The target is a bacterial TfoX N-terminal domain-containing protein, possibly just one domain of it.

Target sequence: MAPKHDGFRDFVLDQLNGLPGLTHRAMFGGYGLYCGRVFFGIIHKGRLYFKTNAATAPRYREREMKRFRPNAKQTLNTYYEVPVDVLEDAGELTIWAQQASNL

Starting nanobody, numbered sequentially along its chain: QVQLVESGGGLVQAGGSLRLSCAASGYDLSNGPMGWYRQAPGKERELVAGIQHEIDYTYYADSVKGRFTISRDNAKNTVYLQMNSLKPEDTAVYYCAAGPGDLDHFDYWGQGTQVTVSS

All structures and binding effects here are predictions from computer-built interfaces, not measurements.

The binder's Q52 in CDR2 rests against target M27, and its D102 in CDR3 against target A26. What happens in a candidate carrying Q52Y and D102E?

Result: Predicted binding is weaker, and the starting design stays. The candidate has no reliable pose, so its contacts cannot explain the loss. Both side chains grow and might crowd the interface, but neither edit can be singled out.

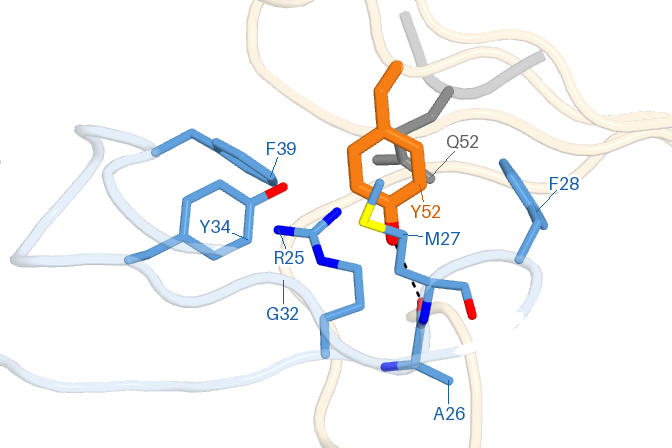
Q52Y near target M27, Y34 and F39, with the old side chain gray, the new one orange and target residues blue. Here and below, any dashes link polar atoms that lie close in one sampled model; the text goes by what most predictions agree on, which may be fewer bonds.

In the binder's CDR1, P33 only grazes target F28, while L103 in CDR3 lies against target A26, M27 and F28. How does P33L with L103H fare?

Result: The pair gives a predicted gain and is carried forward. L33 packs against target R25, M27 and F28. H103 keeps the leucine's partners and adds target M1, and binder Q52 gains a hydrogen bond to target Y34. Leucine plausibly covers the greasy M27 and F28 patch better than proline, though the edits share the credit.

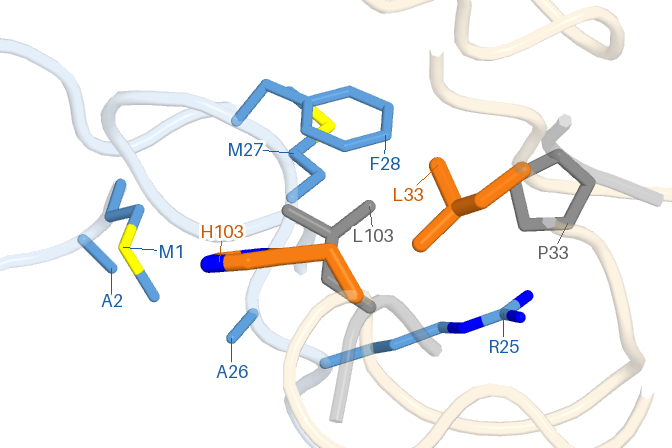
P33L and L103H beside target M1, R25, A26, M27 and F28.

Binder Y57 in CDR2 touches target M27, F28, F68 and P70 and hydrogen-bonds to the F28 backbone. What does Y57W do?

Result: Predicted binding is stronger, making this the best design so far. W57 keeps the packing partners and also reaches target I42 and H44. The backbone hydrogen bond goes, as do binder E54's bond to target Y34 and binder F106's contact with target F28. Filling this largely hydrophobic site with a broader ring apparently outweighs those losses.

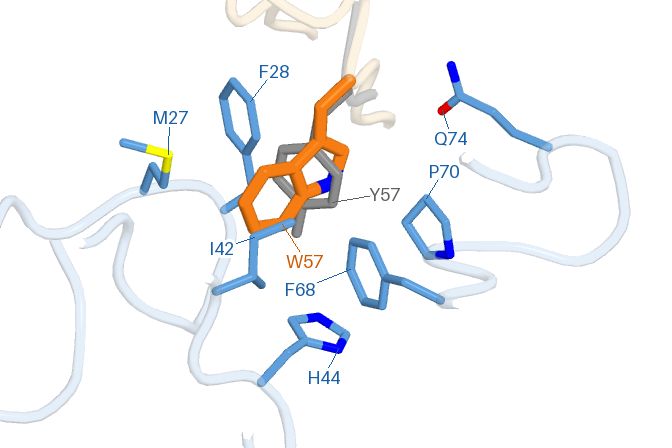
Y57W among target M27, F28, I42, H44, F68 and P70.

Binder T58 in CDR2 hydrogen-bonds through its backbone to target N71 and Q74, and through its side chain to Q74. In CDR3, G99 brushes target R25, and D102 now has no lasting contact. What follows from T58L, G99W and D102G together?

Result: The combination is predicted to be advantageous, and all three edits are kept. The pose shifts. W99 packs on target R25 and Y34, L58 lies against target Q74 and keeps only the backbone bond to it, and G102 skims target G36. Binder D107 gains a salt bridge with target R25, and binder E54 packs on target F39. An indole suits both arginine and tyrosine neighbors, but its share of the gain is not isolated.

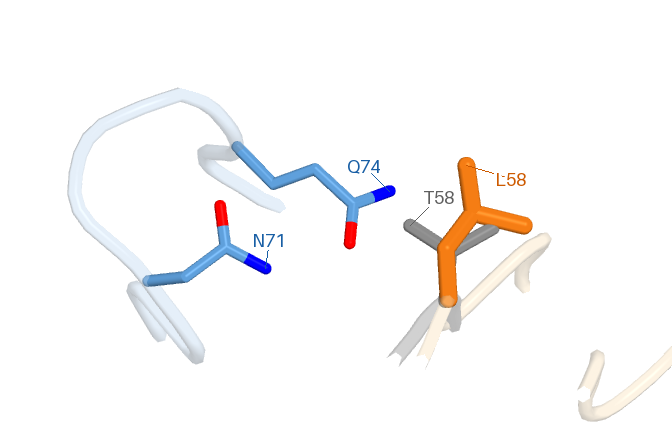
T58L next to target N71 and Q74.

G101 in the binder's CDR3 makes no steady contact with the target. What is the effect of G101P?

Result: Predicted binding is reduced, so glycine stays. P101 does pack on target Y34, which leaves the loss unexplained by contacts. Proline may deny the loop a backbone shape that glycine allows.

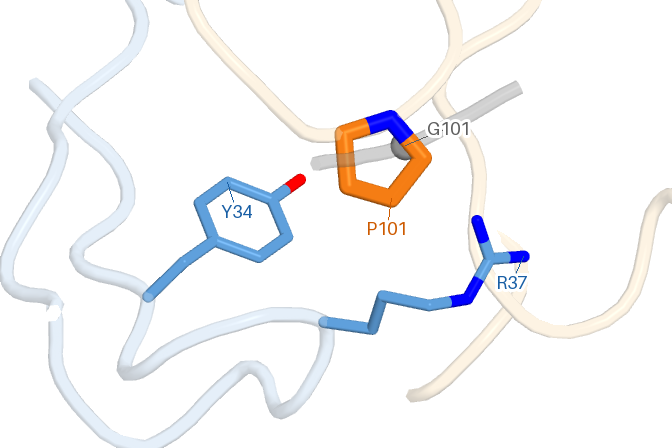
G101P with target Y34 and R37.

The binder's G50 in CDR2 lightly touches target F28. How does a candidate with G50Y compare?

Result: The predicted loss is large, and the edit is dropped. No dependable pose emerges. One possibility is that target F28, already flanked by binder L47 and Y59, needs the space that glycine leaves open.

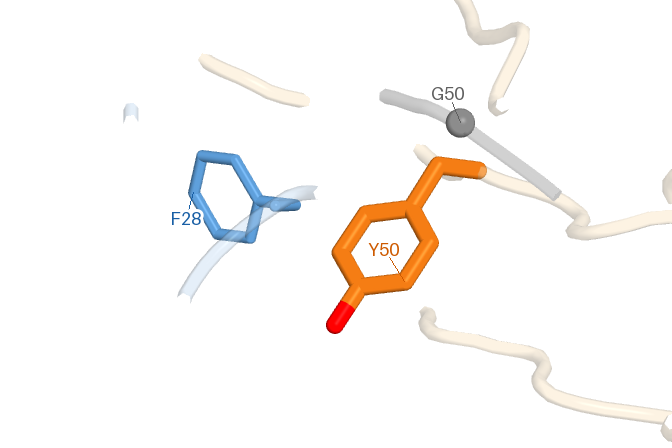
G50Y beside target F28.

Binder Q52 now packs on target M27 and F39, whereas N31 in CDR1 and G101 have no steady partners. What comes of combining N31T, Q52L and G101P?

Result: Predicted binding is much weaker, and none of the edits is kept. L52 touches the same residues as glutamine, while T31 and P101 make no lasting contact. Binder L33 picks up target R25, and binder E54 loses target F39. These modest changes hardly explain the drop. G101P is unfavorable alone, but the roles of the other two cannot be separated here.

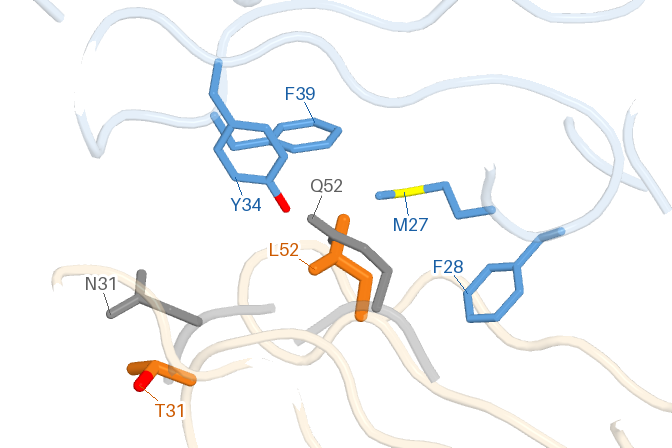
Q52L and N31T, shown with target M27, F28, Y34 and F39.

D56 in the binder's CDR2 makes a backbone hydrogen bond to target Q74, and G101 has no regular partner. How does D56N with G101P turn out?

Result: This pair is predicted to be harmful and is set aside. N56 keeps the backbone bond, P101 meets target Y34, and binder E54 loses target F39. Since G101P alone gives a similar outcome, the candidate says little about the charge at position 56.

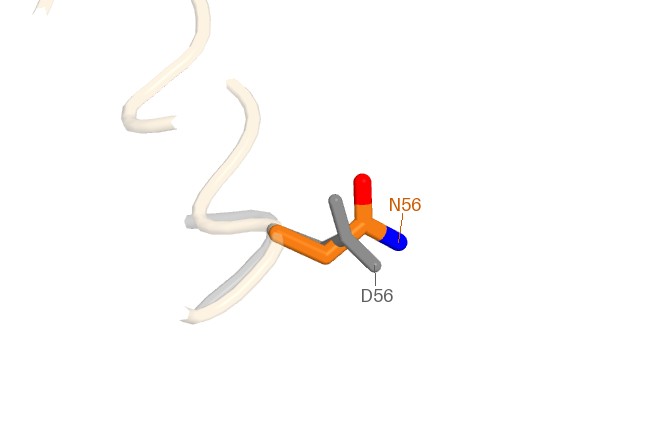
D56N, with no target residue near enough to be drawn.

In CDR2, binder I55 packs on target F39, L76 and Y79, and W57 sits among target M27, F28, I42, H44, F68, P70 and L76. What do I55V and W57R do together?

Result: They are predicted to be severely damaging, so the best design so far stands. The candidate lacks a trustworthy pose. Valine offers less nonpolar surface, and arginine would bring a charge into a mostly greasy site; either could contribute.

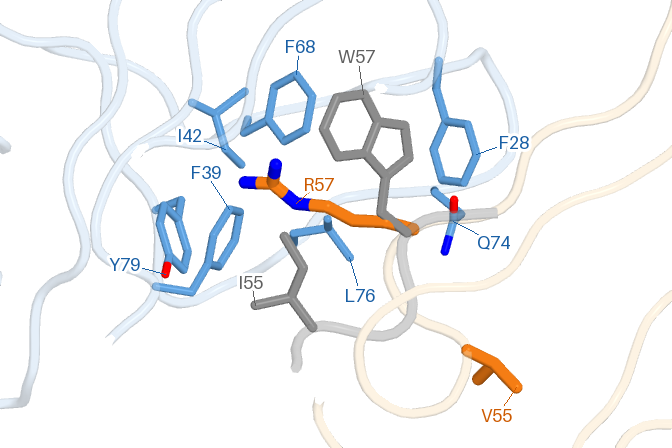
I55V and W57R laid onto the earlier design's pose, near target F28, F39, I42, F68, L76 and Y79.

Binder W57 spans the site running from target M27 and F28 to F68, P70 and L76. What happens with W57I alone?

Result: Predicted binding is sharply reduced, and tryptophan is retained. No pose is convincing enough to interpret. Isoleucine is hydrophobic too, so the site probably calls for the size and flat shape of an aromatic ring as well.

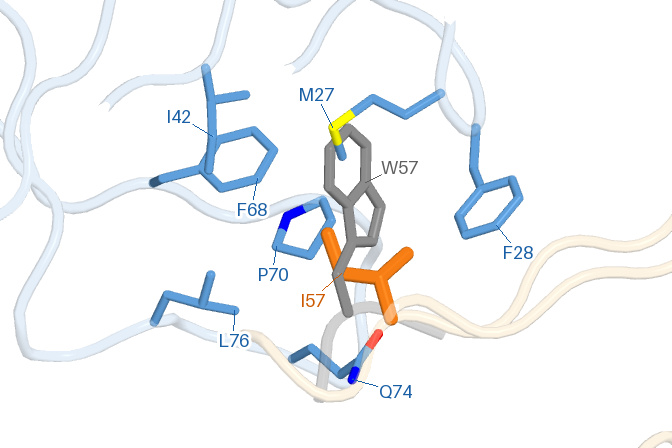
W57I surrounded by target M27, F28, I42, F68, P70 and L76.

The binder's W99 lies against target R25 and Y34. Where does W99Q leave the design?

Result: There is a predicted loss, and W99 stays. Q99 still packs on target R25 and adds a hydrogen bond to it, but no longer touches Y34. The bond seems a poor exchange for a ring that covers both residues.

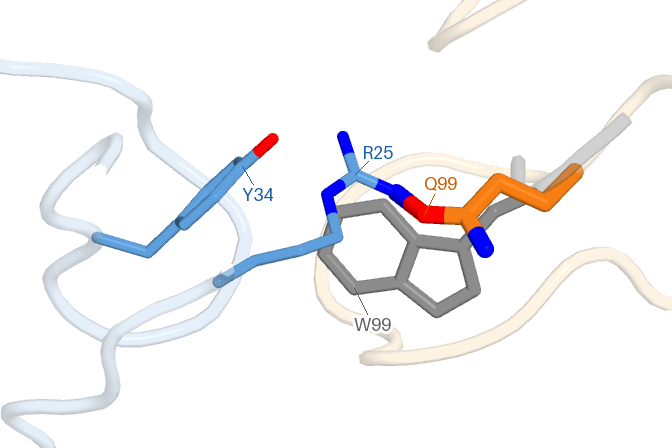
W99Q alongside target R25 and Y34.

Binder L33 rests on target M27 and F28. How does L33Q affect the design?

Result: The edit is predicted to be very harmful and is not kept. Q33 holds on to target M27 and hydrogen-bonds to the target A26 backbone, but loses F28. Binder I55 gains target I42 and binder D104 gains a backbone bond to target R25, while binder E54 and W99 lose target F39 and Y34, respectively. The new polar contacts apparently cannot replace packing on aromatic rings.

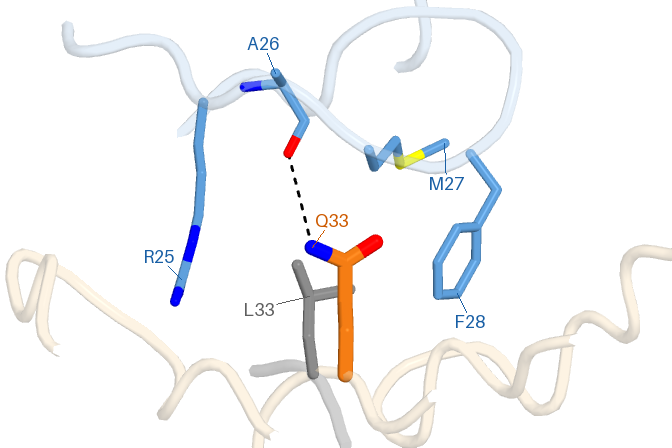
L33Q near target R25, A26, M27 and F28.

Binder W57 occupies its broad site around target M27, F28 and F68, and H103 now leans on target R37. What is the outcome of W57L with H103Y?

Result: Predicted binding is far weaker, and both edits are discarded. L57 touches only target P70, and Y103 merely grazes target G36. Binder Q52 loses target M27 and F39, and binder W99 loses target Y34. An underfilled site at position 57 would agree with W57I, although H103Y may add to the loss.

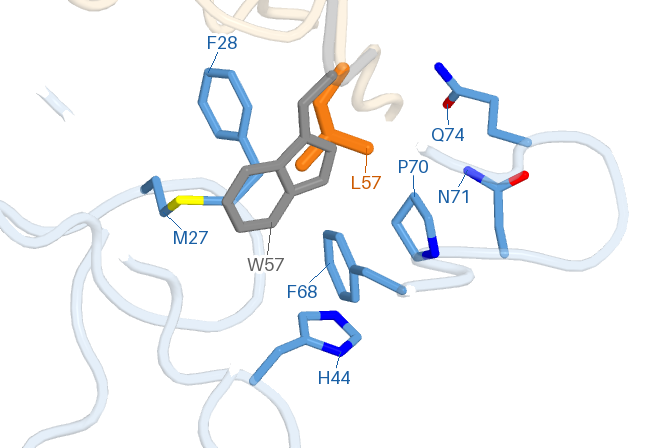
W57L with target M27, F28, H44, F68 and P70.

Y59 in the binder's CDR2 packs against target F28. What does Y59N bring?

Result: It brings a large predicted loss, so tyrosine remains. The pose is too uncertain to read contacts from. A short polar amide probably cannot replace an aromatic ring against phenylalanine.

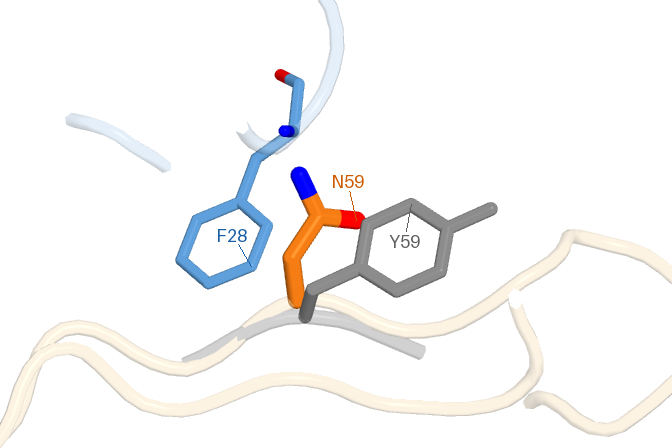
Y59N next to target F28.

Binder N31 has no steady contact with the target. What does N31T do by itself?

Result: Predicted binding is improved, and this candidate becomes the best design so far. T31 makes no steady contact either, but nearby binder L33 gains target R25. The effect may be indirect, through the shape of CDR1. It also suggests that the other edits caused the loss in the earlier combination with Q52L and G101P.

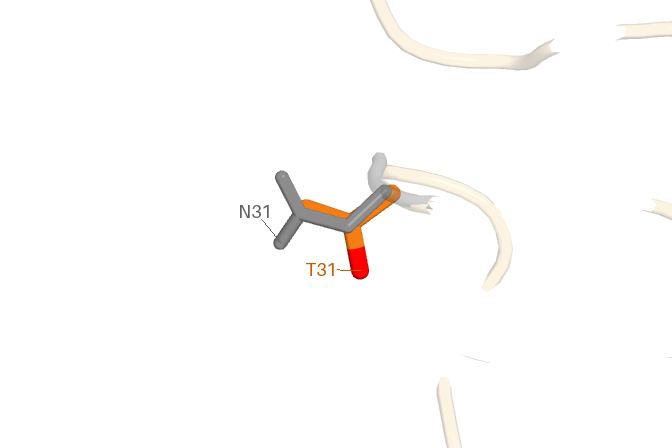
N31T, with no target residue close enough to show.

Binder Q52 sits against target M27 and F39. How does Q52L perform on its own?

Result: Predicted binding is greatly reduced, and glutamine is kept. L52 has the same partners, but binder E54 loses target F39, as in the earlier candidate containing Q52L. The contacts explain little. Glutamine's shape or polar tip may help organize CDR2, even with hydrophobic neighbors.

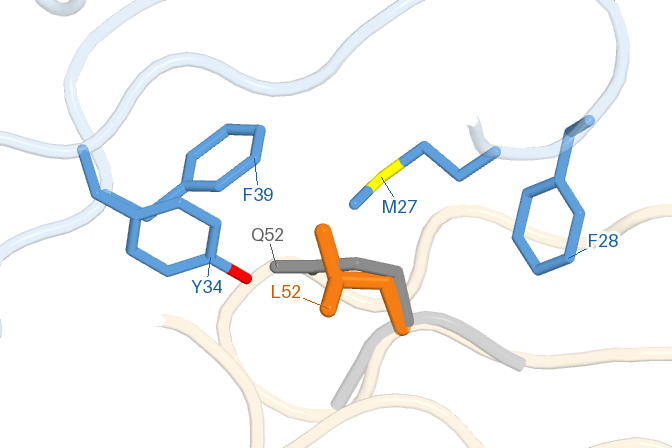
Q52L among target M27, F28, Y34 and F39.

Binder G101 still lacks a steady partner. What does G101P do now that T31 is in place?

Result: The edit is predicted to be strongly damaging and is left out. P101 again packs on target Y34, while binder L33 loses target R25 and binder H103 loses target R37. A stiffer CDR3 may pull other residues out of position, which would fit the predicted loss in every candidate with this proline.

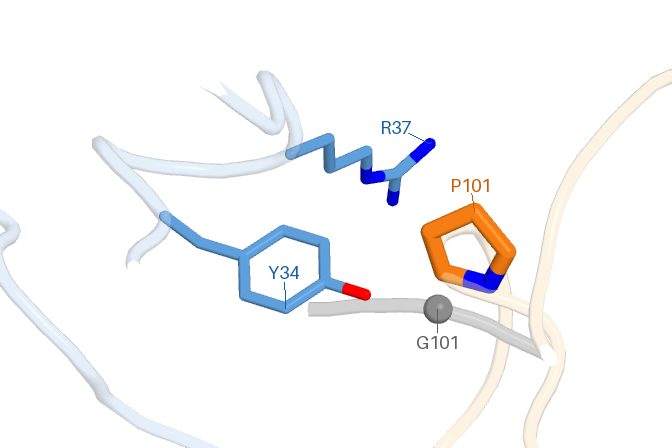
G101P near target Y34 and R37.

The best design overall carries N31T, P33L, Y57W, T58L, G99W, D102G and L103H. Its predicted binding is much stronger than that of the starting design, and its modelled interface is moderately confident.

Final sequence: QVQLVESGGGLVQAGGSLRLSCAASGYDLSTGLMGWYRQAPGKERELVAGIQHEIDWLYYADSVKGRFTISRDNAKNTVYLQMNSLKPEDTAVYYCAAWPGGHDHFDYWGQGTQVTVSS

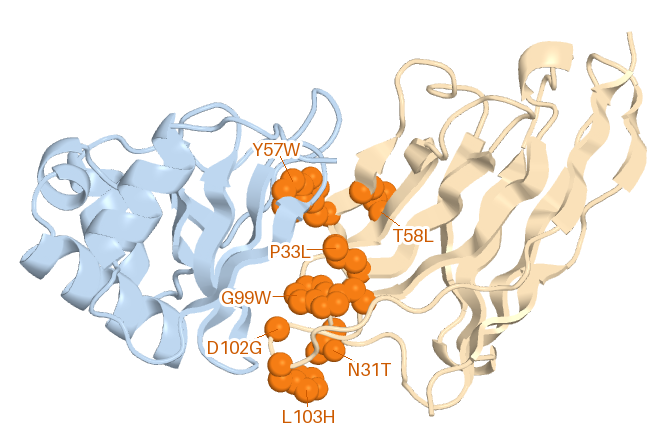
The whole final complex, with the target pale blue, the binder pale orange and side chains that differ from the start as orange spheres.

The predictions favor broad hydrophobic and aromatic coverage of this target, centered on its M27 and F28. Binder position 57 does best with tryptophan, which extends from those residues to target I42, H44, F68, P70 and L76. Nonpolar L33 and aromatic Y59 join framework L47 around target F28, with a small glycine at binder position 50. Binder I55 covers target F39, L76 and Y79, while Q52 and E54 also meet F39. In CDR3, the predictions prefer tryptophan to glutamine at position 99, against target R25 and Y34.

Polar contacts complete the modelled interface: binder D107 pairs with target R25, binder H103 hydrogen-bonds to target R37, and the backbone at binder positions 56 and 58 bonds to target Q74. None is tested in isolation. Threonine at binder position 31 and glycine at 101 are favored without steady target contact.

In the binder, the predictions argue against smaller aliphatic residues at 57, polar amides at 33, 59 or 99, a bulky ring at 50, leucine at 52 and proline at 101. They give little reason to trade established packing for an extra hydrogen bond.